Scientist: The target is a predicted transcriptional regulator from Streptomyces, possibly a single domain of it: MNARRSRSPGGLEREVIACLAAAGDPRTASEVQAELGDGLAYNTVLTALSRLYVKGVLQRSPRGRAFAYRLAGGGAVDAEAAVTAHRMRMLLEAGKDRTSVLARFVGSLDEETEILLRALLDESERQDKP

The starting antibody Fv, numbered sequentially along each chain, is: VH: QVQLVQSGAEVKKPGSSVKVSCKASGYIFTHYSIHWVRQAPGQGLEWMGEIIPGGGKTDYNQRFKGRVTITADESTSTAYMELSSLRSEDTAVYYCARMGPDSGHDSPIWGQGTLVTVSS VL: DIVMTQTPLSLSVTPGQPASISCRSSQSLLDEDGYSDLHWYLQKPGQSPQLLIYEASNRASGVPDRFSGSGSGTDFTLKISRVEAEDVGVYYCMQSLEDPYTFGQGTKLEIK

Predicted complex (target, then binder):
């Protein structure tokens, strides 16, 4: 019997993604609420689903008097990457000094990650032209 | 067209009750919370509570404990707010609002407001 | 209840000049998913409130880009880069992190 998990920052969206990935078919907010349990309010679950839908992580369709939600595509791994990237952007935008934050972040990277980041930035510049 | 249309102005005596209606059109009524917010003359905004029409779940501002009842009728797409034991300080404009999920993706819509005047 | 404190409460601005309104909350508005549950509304004279900014920094649909929001935690700012006559009214910040939802006292913006 699994012990009840402590919820980390951003944990609800990840739990919703995991729930929908495991279901394999579209689910309503009520069905997600029932699966997650832990006394979560309906509004809390609905808000998480709506935010994920707005970010393009989920699709939704009418089912009865509600929406049913499912992963838009790419599976749970792509969905979690999109959520993580969005949070990184929010953290960067919340800070007072983006230059200092970025400098510290880059300075903390291991060599493999630094090489990857450089490659991704170079690819982004080629797409901007000429 | 998405609209929230409220019932007309009312004049009430202290100790009585008022029930304001809020008719929704142009969207799926059960997909969004309806909130009630009031504004006394010359004052700011005060949140009174909300309802999720599909499940009938309500949350109330405890400042109004026992005096506010929020309901919804899915068949008519209409939300109601009833305030009992009226006092003169309950004189205000009462708004219903669809605020949607916290993301703002579906634009919030406010009703036109209903003036309730409580006087002897 | 989370107390929302706005400054200034009144602001008189020459058209074309910038304006800045501050909102401070009595506790952090950061939710468990990393969103700031802080929103800005404008109530024009004789009208219902209308949403300007949601989740601290996102402009609502149809809101001009001269409006911007910033901040996190307990300190938030609404900026208007160049005030126009149509911007007159009362600006409210609102938190939706926990019940009861609460508003700031409002900032009345007038044209000089």

Colleague: All the structures and effects we discuss are computed rather than measured, and real binding may differ.

Scientist: Does light Tyr35Lys make the antibody bind better?

Colleague: No, it is predicted to bind far worse. Light Tyr35, in CDR-L1, hydrogen bonds to target Glu13 and Lys55 and rests against Glu13, Arg51 and Met90. The variant has no reliable pose, but lysine lacks the ring and would bring positive charge near two basic target residues.

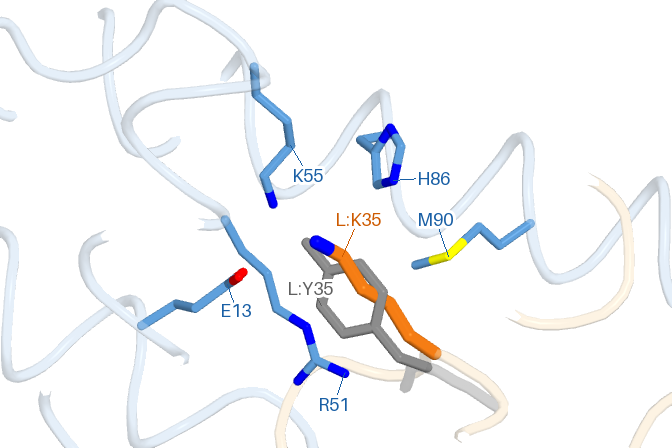
Light Tyr35Lys overlaid on the earlier pose, with the old side chain gray, the new one orange, and target residues including Glu13, Arg51 and Lys55 blue. These views use one predicted model apiece and draw its polar contacts as dashes; only those that persist from model to model count as bonds in the text.

Scientist: How would you characterise light Tyr35Arg?

Colleague: Unfavourable: predicted binding suffers. Arginine has a flat, hydrogen-bonding end, but it too is positive, which may not suit target Arg51 and Lys55. Its actual contacts remain uncertain.

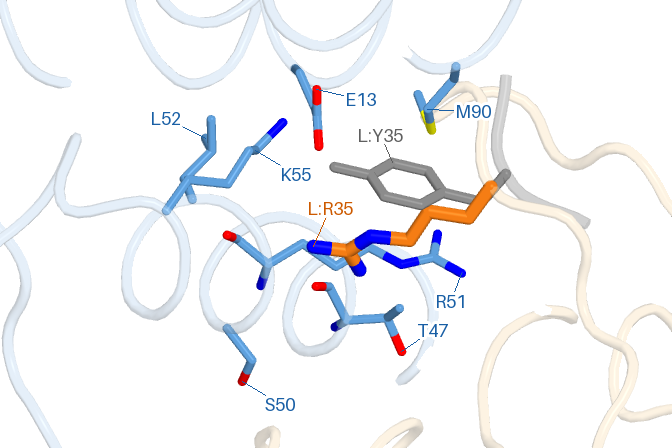
Light Tyr35Arg overlaid on the earlier pose, near target Glu13, Arg51, Lys55 and Met90.

Scientist: Does light Asp33Asn bind less or more avidly than the starting design?

Colleague: Far less avidly, by prediction. Light Asp33, also in CDR-L1, nestles against target Gly10, Leu12 and Glu13 and hydrogen bonds to the backbone of the latter two. They lie at the start of a helix, where exposed amides welcome negative charge. Asparagine keeps the shape, so the lost charge is a plausible cause, though the variant cannot be placed reliably.

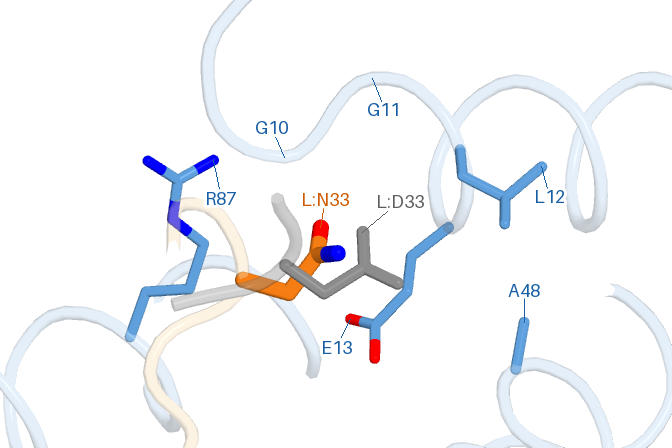
Light Asp33Asn with target Gly10, Leu12, Glu13 and Arg87.

Scientist: Does light Tyr35Phe improve binding?

Colleague: No, it is expected to bind worse. Phenylalanine keeps the ring but drops the hydroxyl that bonds to target Glu13 and Lys55. No dependable pose emerges, but the comparison suggests that the hydroxyl matters.

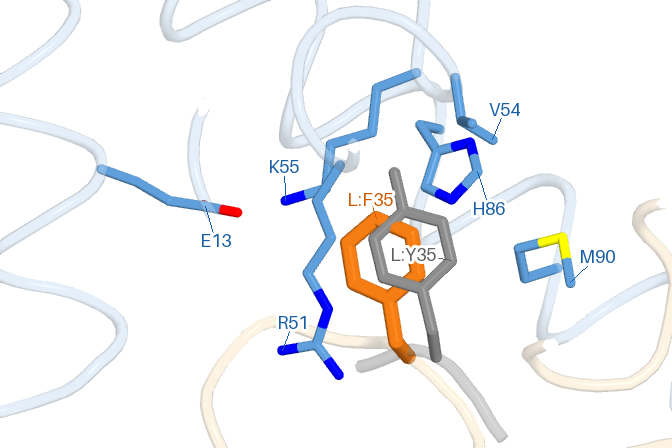
Light Tyr35Phe with target Glu13, Arg51, Lys55 and Met90.

Scientist: Characterise the effect of heavy Lys57Thr + light Glu55Trp.

Colleague: Unfavourable: modelled binding weakens, and the pose is uncertain. Heavy Lys57, in CDR-H2, has no lasting target contact, whereas light Glu55, in CDR-L2, forms a salt bridge with target Arg51. Tryptophan cannot keep that bridge, but this round does not separate the two replacements.

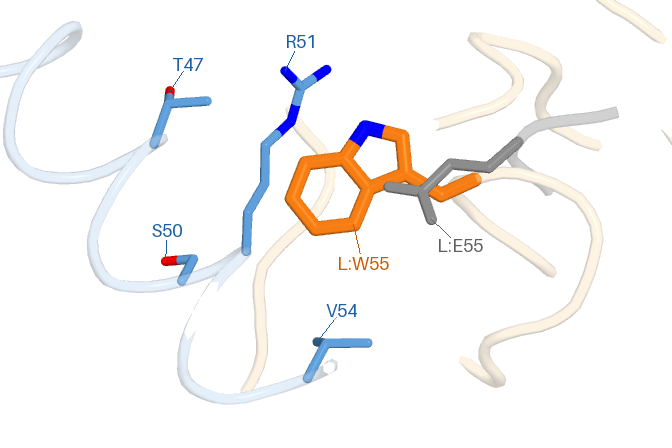
Light Glu55Trp with target Thr47, Ser50, Arg51 and Val54.

Scientist: Is heavy Asp106Tyr + light Asp33Ile a less or more avid binder?

Colleague: Much less avid, in the prediction. Heavy Asp106, in CDR-H3, forms a salt bridge with target Arg60, and light Asp33 bonds to the backbone of target Leu12 and Glu13. Both carboxylates disappear, and the variant has no trustworthy pose. Either loss, or both, could be responsible.

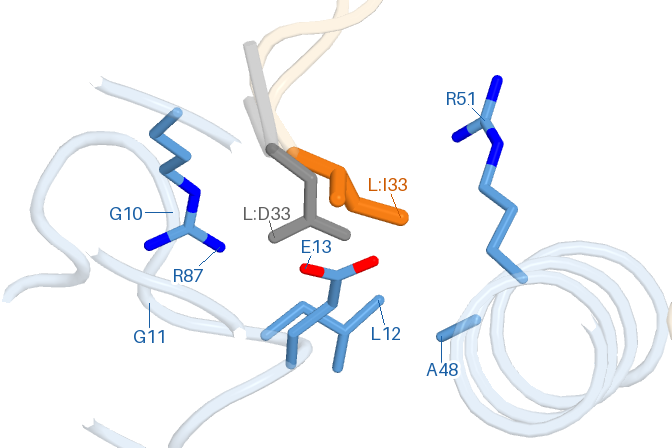
Light Asp33Ile overlaid on the earlier pose, near target Gly10, Leu12, Glu13 and Arg87.

Scientist: Does light Tyr35Gln help binding?

Colleague: No, computed binding falls steeply. Glutamine can hydrogen bond, but probably cannot replace the broad ring lying against target Arg51 and Met90. Where it would settle is unclear.

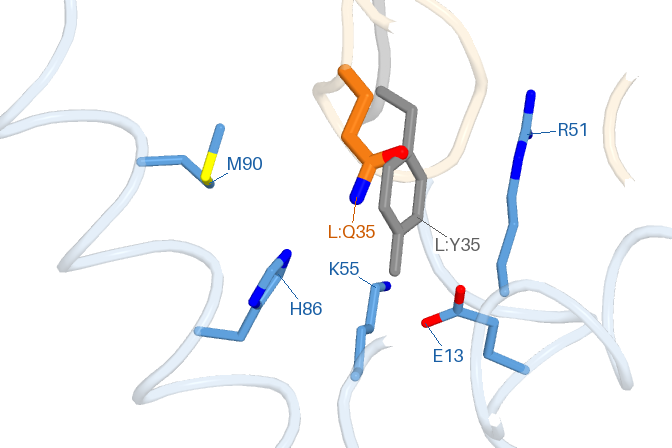
Light Tyr35Gln with target Glu13, Arg51, Lys55 and Met90.

Scientist: What is the effect of light Tyr35Leu?

Colleague: Strongly unfavourable for predicted binding. Leucine is hydrophobic, but has neither a flat ring nor a hydroxyl for target Glu13 and Lys55. Without a reliable pose, I can only infer that hydrophobic bulk is not enough.

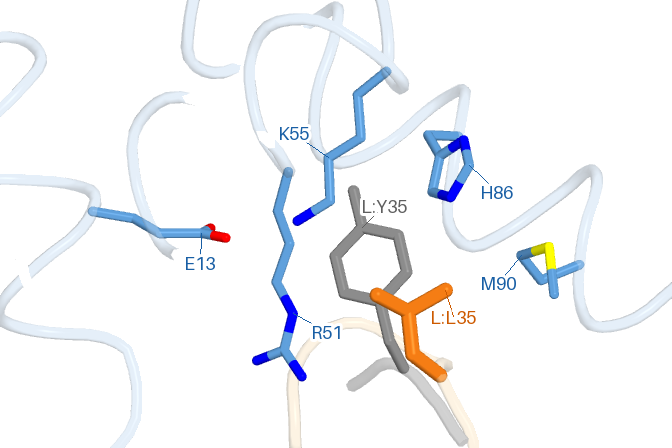
Light Tyr35Leu with target Glu13, Arg51, Lys55 and Met90.

Scientist: Does light Gly34Asp bind less or more avidly?

Colleague: About equally avidly, as modelled. Light Gly34, in CDR-L1, only grazes target Met90, while aspartate forms a salt bridge with target Arg87. The cost of stripping water from the charges, or of losing glycine's flexibility, may offset it. The starting design remains the best design so far.

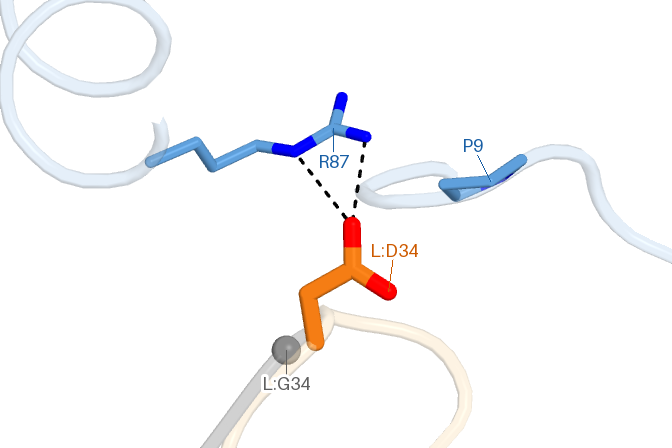
Light Gly34Asp with target Pro9 and Arg87.

Scientist: Does light Glu55Met strengthen binding?

Colleague: No, it is predicted to bind much worse. Methionine has similar length but no charge to pair with target Arg51. The pose is unresolved, so the lost salt bridge is a likely explanation only.

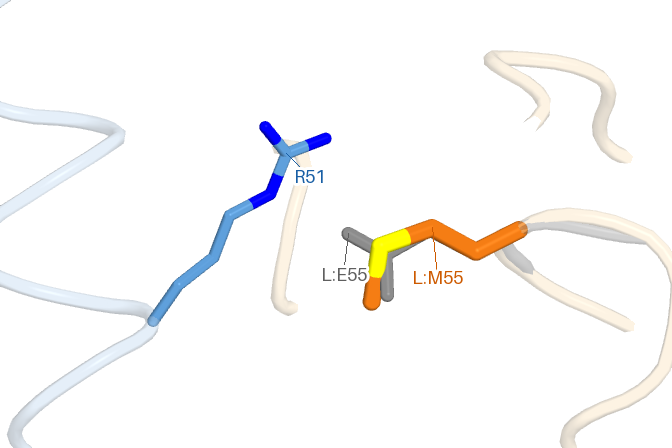
Light Glu55Met overlaid on the earlier pose, beside target Arg51.

Scientist: Characterise the effect of heavy Gly55Gln.

Colleague: Favourable: predicted binding improves. Heavy Gly55, in CDR-H2, makes no consistent target contact, whereas glutamine reaches target Tyr42 and lies against it. Covering that aromatic surface probably helps. This replacement is carried forward.

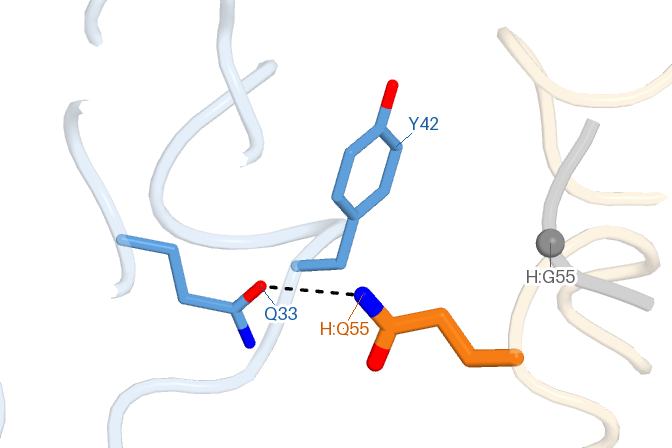
Heavy Gly55Gln with target Gln33 and Tyr42.

Scientist: With heavy Gly54Glu added, does it bind less or more avidly than the best design so far?

Colleague: More avidly, by prediction. The glycine has no stable target contact, but glutamate lies along target Arg65 and hydrogen bonds to it through its own backbone. Heavy Pro53 gains a backbone hydrogen bond to that arginine too. No salt bridge appears, so packing and loop shape may matter more than charge. This replacement is also kept.

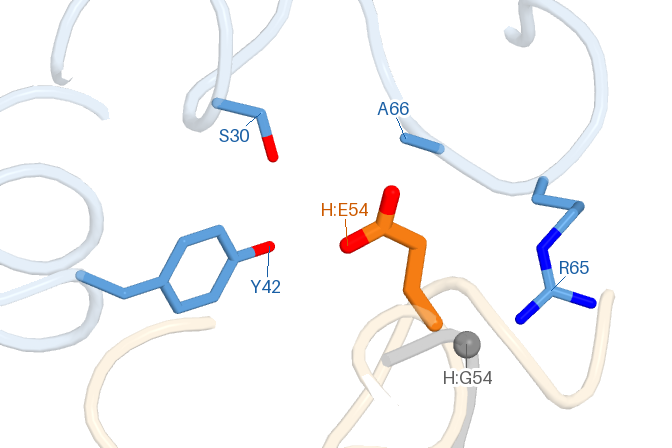
Heavy Gly54Glu with target Ser30, Tyr42 and Arg65, the old binder overlaid on the new pose.

Scientist: Does light Glu55Gln make that design bind better?

Colleague: No, expected binding goes down. The salt bridge with target Arg51 dwindles to a glancing contact. Elsewhere, heavy Glu54 trades its packing against target Arg65 for contacts with Ser30 and Tyr42. Glutamine preserves glutamate's shape, which again suggests that light position 55 needs its charge.

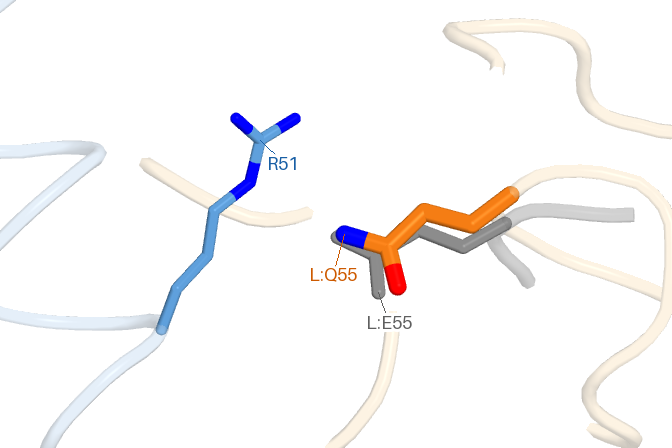
Light Glu55Gln with target Arg51.

Scientist: What effect does light Tyr35Gln have on the best design so far?

Colleague: Very unfavourable: predicted binding again suffers badly. Here the tyrosine has its earlier contacts and also touches target His86, while the variant cannot be placed with confidence. The heavy-chain replacements apparently do not compensate for losing it.

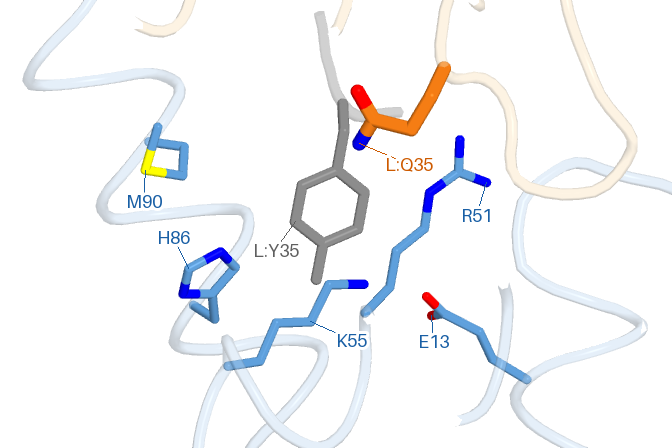
Light Tyr35Gln with target Glu13, Arg51, Lys55, His86 and Met90.

Scientist: Does heavy Thr30Lys bind less or more avidly?

Colleague: Far less avidly, as computed. Heavy Thr30, in CDR-H1, sits against target Arg65 and hydrogen bonds to its backbone. Lysine holds no steady contact, and the pose shifts: heavy His31 loses its packing against target Pro62, Arg65 and Ala66 and meets Tyr42 instead. A long, positive side chain probably fits poorly beside that arginine.

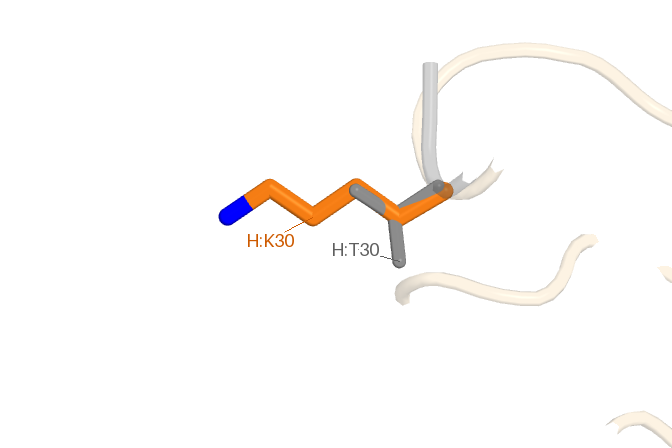
Heavy Thr30Lys, with the old binder overlaid on the new pose.

Scientist: Does heavy Glu54Met + light Glu32Asp improve binding?

Colleague: Yes, predicted binding goes up, and both are carried forward. Heavy Met54 loses the backbone hydrogen bond to target Arg65 but lies against both Tyr42 and Arg65, whose flat faces may suit a flexible, nonpolar side chain. Light Asp32, in CDR-L1, keeps the backbone bond with target Gly10 but gives up a salt bridge with Arg4 and contact with Leu12.

Meanwhile, heavy Ile28 gains packing against target Arg65, Ala66 and Phe67, as heavy His31 loses packing against Pro62 and Arg65, and heavy Tyr32 against Phe67. Neither replacement can take the credit alone.

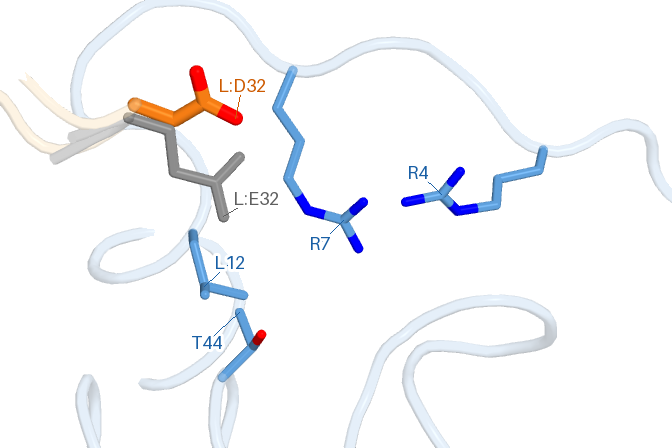
Light Glu32Asp with target Arg4, Arg7, Leu12 and Thr44.

Scientist: Characterise the effect of light Gly34Ile.

Colleague: Highly unfavourable: modelled binding drops sharply. Where glycine just brushes target Met90, isoleucine presses against Arg87, Met90 and Leu91, so the local contacts do not explain the loss. Farther away, heavy Ile28 loses packing against target Pro62, Arg65 and Ala66, although heavy His31 and light Asp32 gain contacts. A branched side chain may strain the loop.

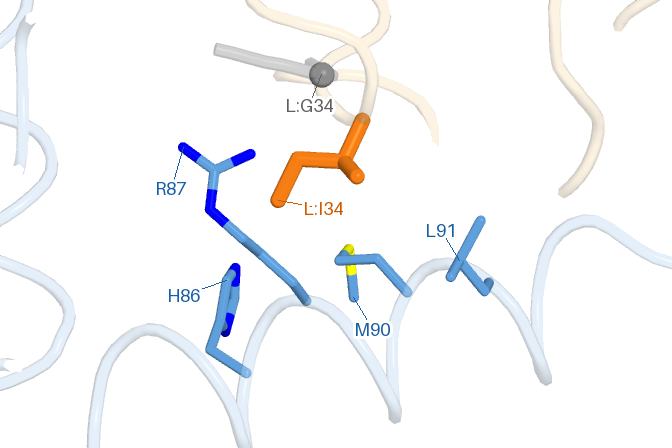
Light Gly34Ile with target His86, Arg87, Met90 and Leu91.

Scientist: Which design ranks best overall?

Colleague: The one carrying heavy Gly54Met + heavy Gly55Gln + light Glu32Asp. It is predicted to bind far better than the start, with moderate confidence in its interface. Its sequence is: VH: QVQLVQSGAEVKKPGSSVKVSCKASGYIFTHYSIHWVRQAPGQGLEWMGEIIPMQGKTDYNQRFKGRVTITADESTSTAYMELSSLRSEDTAVYYCARMGPDSGHDSPIWGQGTLVTVSS VL: DIVMTQTPLSLSVTPGQPASISCRSSQSLLDDDGYSDLHWYLQKPGQSPQLLIYEASNRASGVPDRFSGSGSGTDFTLKISRVEAEDVGVYYCMQSLEDPYTFGQGTKLEIK

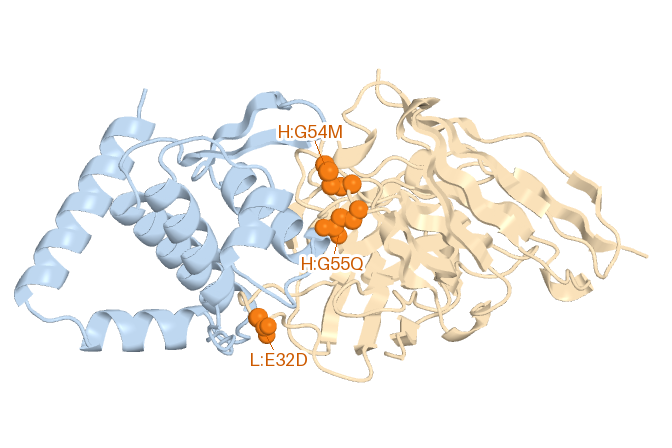
The whole complex, with the target pale blue, the binder pale orange, and heavy Met54, heavy Gln55 and light Asp32 as orange spheres.

Scientist: What does this target want from a binder?

Colleague: On the light chain, the predictions favour tyrosine at 35, with its ring against target Arg51, His86 and Met90 and its hydroxyl bonding to Glu13 and Lys55. They favour aspartate at light 33, facing the helix start at target Leu12 and Glu13, and glutamate at light 55 for target Arg51. Light Asp31 and Asp37 also pair with that arginine, and heavy Asp106 with target Arg60, though no round isolates those three.

On the heavy chain, they favour covering target Tyr42 and Arg65, with methionine at 54 and glutamine at 55 in place of glycines, and a small, hydrogen-bonding threonine at 30. Heavy Ile28 and His31 extend the modelled interface over target Ala66 and Phe67.

The predictions argue against replacing light Tyr35, neutralising light Asp33 or Glu55, or putting lysine at heavy 30 or isoleucine at light 34. Extra contacts alone are not enough: the favoured designs add heavy-chain packing while preserving light Tyr35 and the acidic side chains around target Arg51.